A tryptophan sits in a loop of this target, a cyanobacterial mitomycin resistance protein, followed by histidines and an arginine and flanked by helices. The binder facing it is a nanobody, edited one candidate at a time. Every structure and outcome here is a computer's prediction, and none is a lab measurement.

The target: MQKPLNEVKKLEDLPNIGKAISADLRSIGIDSPNQLKLREPLDIFNELASVMWHRHDPCLLDSLISAKRFLNGEAAQPWWHYTDERRILLKSYAKEKRNIEI

The starting nanobody: QVQLVESGGGSVQAGGSLRLSCAASGQTSDLLEVGWFRQAPGKEREGVAALFILIGKTYYADSVKGRFTVSLDNAKNTVYLQMNSLKPEDTALYYCAAQDIDSTTRRPPDGMDYWGQGTQVTVSA

Predicted starting complex, target first:
Amino acid sequence: MQKPLNEVKKLEDLPNIGKAISADLRSIGIDSPNQLKLREPLDIFNELASVMWHRHDPCLLDSLISAKRFLNGEAAQPWWHYTDERRILLKSYAKEKRNIEI
Amino acid sequence: QVQLVESGGGSVQAGGSLRLSCAASGQTSDLLEVGWFRQAPGKEREGVAALFILIGKTYYADSVKGRFTVSLDNAKNTVYLQMNSLKPEDTALYYCAAQDIDSTTRRPPDGMDYWGQGTQVTVSA
């Protein structure tokens, strides 16, 4: 079902990254797995808000974390495996932004 | 858990203005997005405006750009929708909705974690 890492060529080959998410990623200039790998999942998540509007939900960040970890050699996992990591990441980010008052 | 309560709806003549309020209570520090939606009779509910709290950006439906403005009062935990130059086509039940950082469910478009009860806006010709 999941292609092995050495056979991944396009965004849709990544775990938890389907056609819809791939199209959104391309609209912000992420056209390939290598480009996704070079970006922080939180930064991609925040950029996607402008194109996704109300389709933008926090589980998207789970999928982005999953894809990056797979590209770094970890086993493919369902997106919900990363929900606790996403909660920590977003709560830390929210705390940082509140301290800046912007 | 977050509760949302809208207020400020009413009747106004075309060209007029209204300010809607969405007061949030509970774990409001966990909100990612607050949005305004509306539903006219016989139509699908549509997104009107969004405030992405963590990045501080606002977005608007094309039909309301330049007329509607979203703002946030952090001290009151209240999001406002300022509606200017109102048209009869803006007549709808307006909902405030919010997305939680802690959501564990993938949702369809316009799927928000918390919804208010709605406030009616009626714009007469």

Residues are numbered sequentially along each chain, without an antibody numbering scheme. The nanobody's CDR2 loop meets the target's Trp53 and nearby helices, CDR1 reaches His54 and Pro58, and CDR3 extends to Arg86, Arg87 and Lys91. Each candidate is built on and compared with the template, the best design so far.

The first candidate changes leucine 32 to isoleucine, and it ties with the template on predicted affinity. The CDR1 leucine rests against the target's Phe45 and Pro58. Isoleucine branches closer to the backbone and reaches only Pro58, at no apparent cost. The template stays.

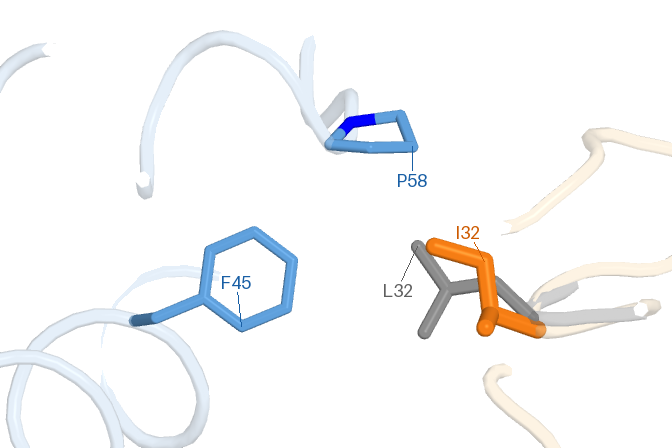
Leucine 32 to isoleucine near Phe45 and Pro58, with the old side chain gray, the new one orange and target residues blue. Each close-up shows one of several predicted models, with close polar atoms joined by dashes; a bond that most other predictions lack is treated as absent in the text.

As far as predicted binding goes, leucine 54 to phenylalanine is neutral. Both side chains lie against the target's Tyr93 and Ala94, so this helical patch seems to accept either hydrophobic shape. Leucine stays.

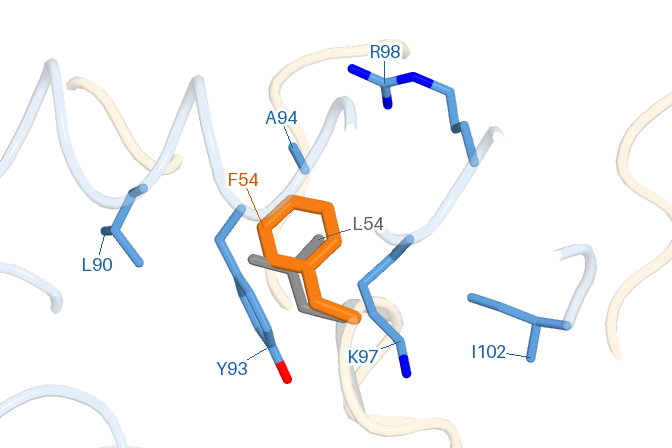
Leucine 54 to phenylalanine beside the target's Tyr93 and Ala94.

Introducing leucine 32 to phenylalanine, arginine 106 to tyrosine and aspartate 110 to serine decreases predicted affinity. The new rings keep the old partners, with Phe32 adding the target's His56 and Tyr106 its Asp57. Position 110 stops grazing the target's His54, and the binder's Phe52 leaves Ala49. These contacts don't single out a cause.

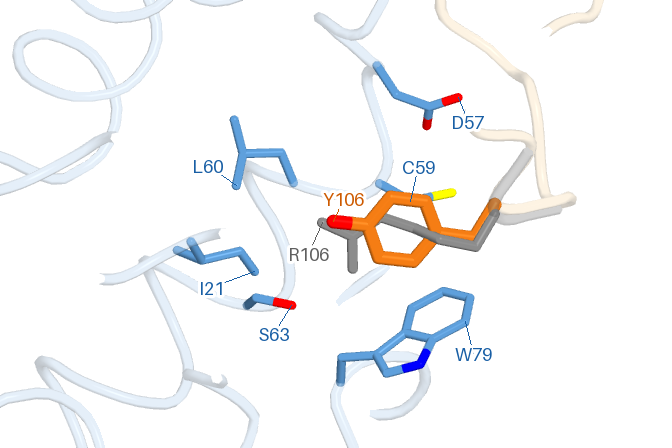
Arginine 106 to tyrosine among the target's Asp57, Cys59 and Trp79.

With aspartate 102 to serine, the nanobody performs on par with the template in the prediction. This CDR3 aspartate forms salt bridges with the target's Arg87 and Lys91, and its backbone hydrogen-bonds to Arg87. Serine merely rests against Arg87. The charge pairing may be worth little, as is common where water competes for it. The edit is not kept.

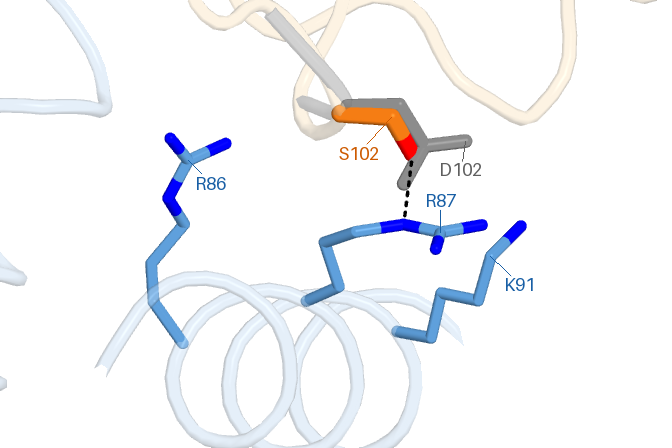
Aspartate 102 to serine near the target's Arg87 and Lys91.

For serine 103 to tyrosine, the predicted consequence is a loss. The small serine nestles against the target's Pro58 while its backbone hydrogen-bonds to Arg86. Tyrosine loses that bond and only brushes Pro58, and the binder's Arg106 leaves the target's Trp79. The ring probably displaces this stretch of CDR3.

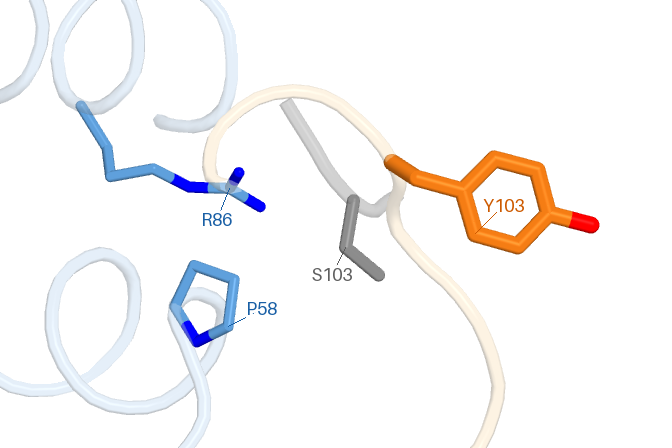
Serine 103 to tyrosine by the target's Pro58 and Arg86.

Glutamate 33 to lysine, phenylalanine 52 to aspartate and serine 103 to glutamate come next, and the computed call is worse. The model cannot place this nanobody reliably, so its contacts are unknown. Putting a charge where Phe52 covered the target's Ala49, Trp53 and His56 could be costly, but that edit is not tested alone.

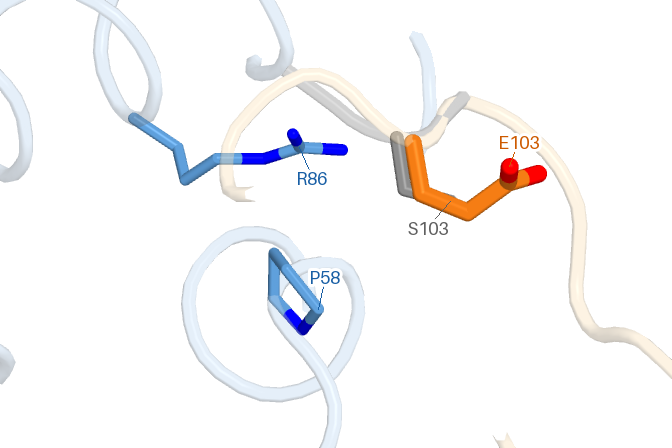
Serine 103 to glutamate near the target's Pro58 and Arg86.

The candidate with serine 29 to leucine, leucine 54 to isoleucine and aspartate 102 to glutamate loses heavily on predicted affinity. Again no trustworthy binding arrangement emerges. Ser29 had no stable target contact and the other edits are chemically mild, so the drop is unexplained.

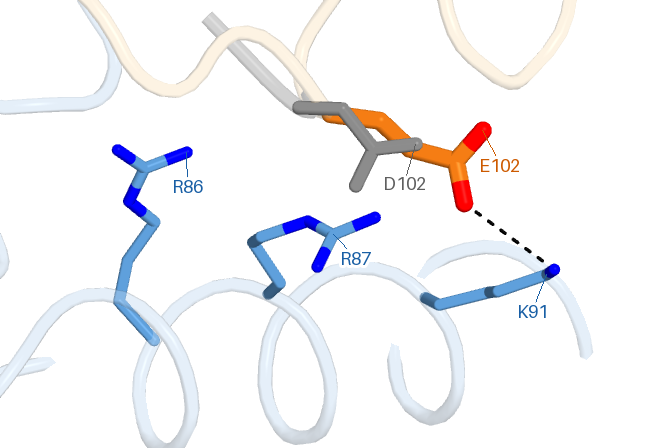
Aspartate 102 to glutamate near the target's Arg87 and Lys91.

For modelled binding, glutamate 33 to tyrosine with threonine 105 to isoleucine is beneficial. The CDR1 glutamate hydrogen-bonded to the target's His54, whereas tyrosine lays its ring against Trp53 and His54. Ile105 only skims the target's Asp57 and Cys59. Aromatic packing is a plausible reason, though the edits arrive together. Both enter the template.

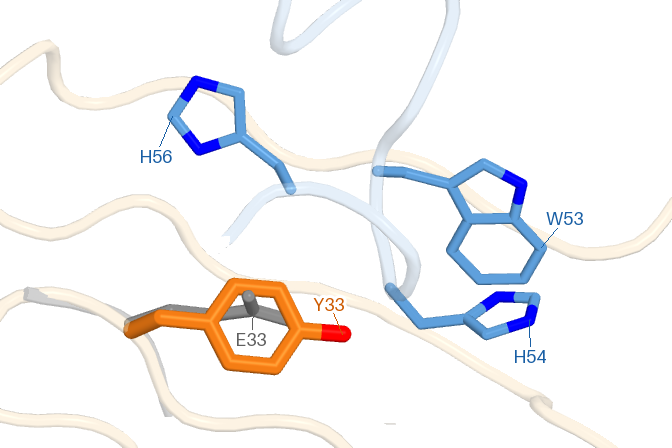
Glutamate 33 to tyrosine beside the target's Trp53, His54 and His56.

Introducing phenylalanine 52 to tyrosine increases predicted affinity. The CDR2 ring keeps the target's Ala49 and His56, trades Trp53 for Phe45, and gains a hydrogen bond to Asn46. The binder's Tyr33 also shifts from Trp53 and His54 to hydrogen-bond with His56. The added hydroxyl seems to suit a spot that mixes nonpolar surface with a polar partner. Tyr52 is carried forward.

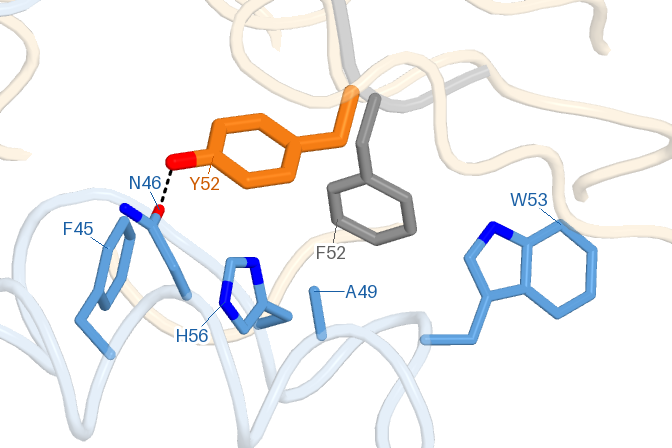
Phenylalanine 52 to tyrosine among the target's Phe45, Asn46, Ala49 and His56.

With tyrosine 33 to valine, isoleucine 101 to leucine and serine 103 to aspartate, the nanobody is predicted to perform far worse than the template. Valine makes none of the tyrosine's contacts with the target's His56, Asp57 and Pro58, and the binder's Tyr52 loses Asn46. Leu101 stops touching the target's Arg87, although positions 101 and 103 keep their backbone bonds to Arg86. The missing ring is a likely contributor.

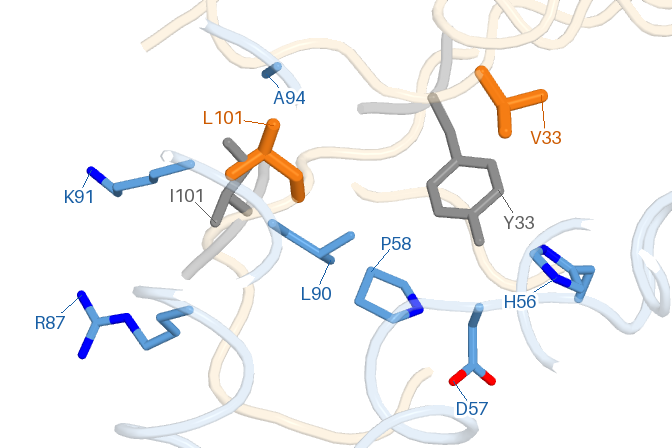
Tyrosine 33 to valine and isoleucine 101 to leucine, with the target's His56, Pro58, Arg87 and Leu90.

For isoleucine 55 to leucine, arginine 107 to glycine and methionine 112 to tyrosine, the predicted result is a gain. Leu55 keeps the target's Asn46 and adds Tyr93. Gly107 preserves a backbone bond to Asp57, which needs no side chain. Where methionine had no lasting contact, Tyr112 lies against the target's His54 and hydrogen-bonds to the backbone of Trp53. The binder's Tyr33 also returns to Trp53. The credit can't be divided, and all three edits join the template.

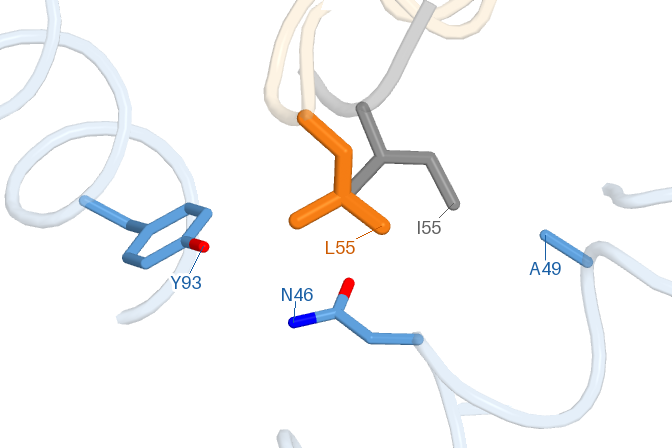
Isoleucine 55 to leucine near the target's Asn46 and Tyr93.

Leucine 54 to tyrosine and tyrosine 112 to isoleucine draw a computed call of far worse. Tyr54 keeps the target's Tyr93 and swaps Ala94 for Phe45 and a hydrogen bond to Asn46. Ile112 loses hold of the target, and the binder's Tyr33 loses its Trp53 packing and His56 bond. A weaker grip on that loop may outweigh the new contacts.

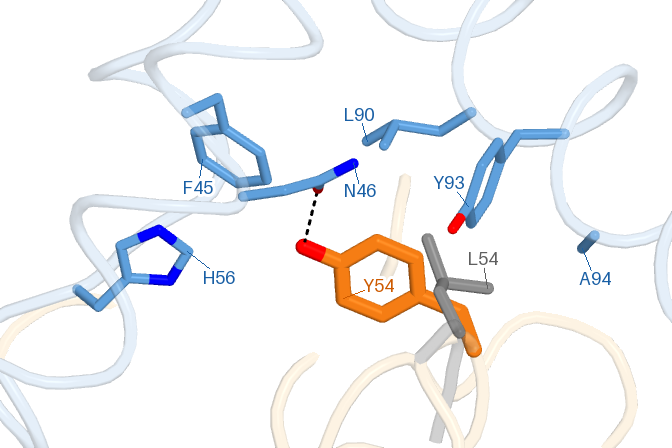
Leucine 54 to tyrosine among the target's Phe45, Asn46, Tyr93 and Ala94.

Against the template, tyrosine 33 to tryptophan loses badly on predicted affinity. Tryptophan retains the target's Trp53 and His56, hydrogen bond included, and adds Ala49, so the local contacts don't explain it. In CDR3, Arg106 loses the target's Asn16 and Pro108 loses Asp57. The larger ring may shift how the nanobody sits.

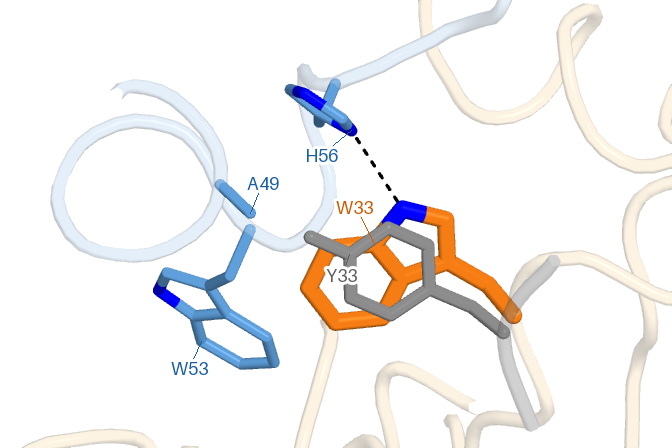
Tyrosine 33 to tryptophan beside the target's Ala49, Trp53 and His56.

Taken together, tyrosine 33 to arginine, tyrosine 59 to arginine and tyrosine 112 to phenylalanine are strongly detrimental to predicted binding. Both arginines hydrogen-bond to the target's backbone, but Arg33 gives up packing on Trp53 and His56, and Arg59 on Ala49. Phe112, lacking a hydroxyl, loses the bond to the target's Trp53 and only grazes His54. The new polar contacts apparently cannot replace what the tyrosines supply.

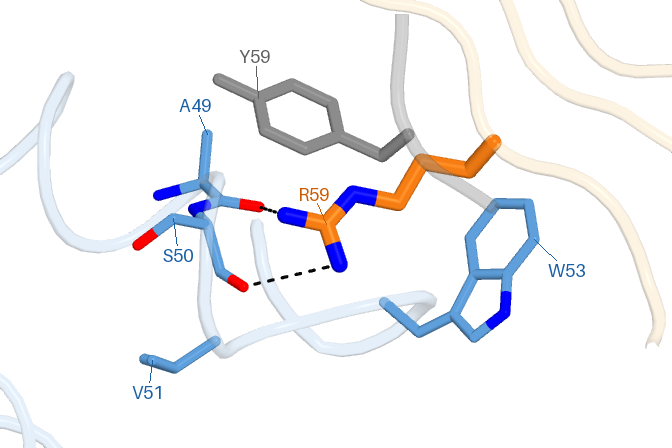
Tyrosine 59 to arginine near the target's Ala49, Ser50 and Trp53.

Introducing tyrosine 59 to valine, glutamine 99 to arginine and threonine 104 to histidine sharply decreases predicted affinity. The CDR2 tyrosine spanned the target's Ala49, Ser50 and Trp53, and valine reaches only Trp53. Arg99 keeps the target's Asp57 and Pro58 and adds a bond to the His56 backbone, while position 104 stays peripheral. The binder's Tyr33 also leaves Trp53, so thinner cover around that residue may contribute.

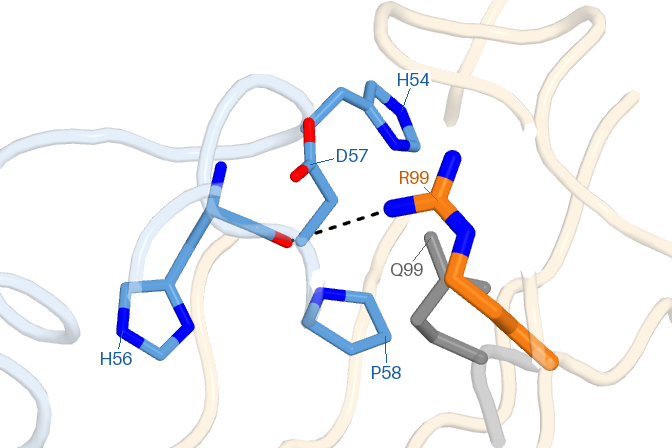
Glutamine 99 to arginine by the target's His56, Asp57 and Pro58.

With tyrosine 33 to threonine, the nanobody performs far below the template in the prediction. Threonine appears too short to reach the target's Trp53 or His56. The binder's Phe37 also leaves His54, and its Gln99 and Ser103 leave Pro58. This lone edit suggests that Tyr33 helps seat its neighbours.

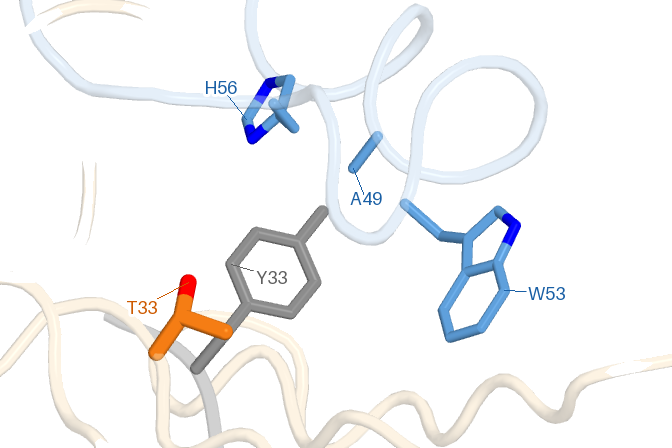
Tyrosine 33 to threonine near the target's Ala49, Trp53 and His56.

For leucine 54 to glycine with aspartate 102 to threonine, the computed consequence is a large loss. Glycine replaces packing on the target's Tyr93 and Ala94 with a backbone bond to Tyr93, and the binder's Tyr33 and Ala50 slip off Trp53. Thr102 drops the salt bridges, but serine did so without penalty on an earlier template. That makes glycine the likelier cause, without proving it.

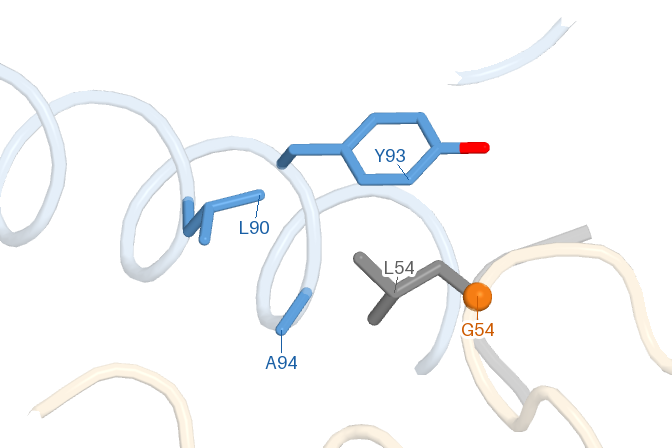
Leucine 54 to glycine near the target's Leu90, Tyr93 and Ala94.

The best design is therefore the template carrying Tyr33, Tyr52, Leu55, Ile105, Gly107 and Tyr112. It is predicted to bind far better than the starting nanobody, with a confidently modelled interface.

Its sequence: QVQLVESGGGSVQAGGSLRLSCAASGQTSDLLYVGWFRQAPGKEREGVAALYILLGKTYYADSVKGRFTVSLDNAKNTVYLQMNSLKPEDTALYYCAAQDIDSTIRGPPDGYDYWGQGTQVTVSA

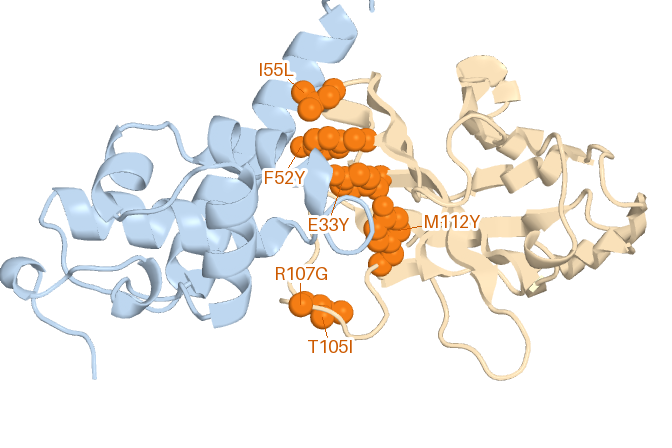
The final complex, with the target pale blue, the binder pale orange and side chains that differ from the start as orange spheres.

The predictions favor tyrosines around the target's Trp53 loop and the helix before it, where a ring can pack and a hydroxyl can hydrogen-bond. Binder position 33 is best supported, since both smaller threonine and larger tryptophan fare far worse alone. Position 52 prefers tyrosine to phenylalanine, apparently for its reach to the target's Asn46. Tyrosines at 59 and 112 also look valuable, though they are only changed alongside other edits.

Around that core, the predictions favor hydrophobic side chains at binder positions 32 and 54, facing the target's Pro58 and Tyr93, and a small one at 103 that lets the backbone bond to Arg86. The salt bridges from position 102 appear optional. The changes to avoid are bulk at 103, resizing Tyr33 and, more tentatively, glycine at 54 or charges in place of the rings around the target's Trp53.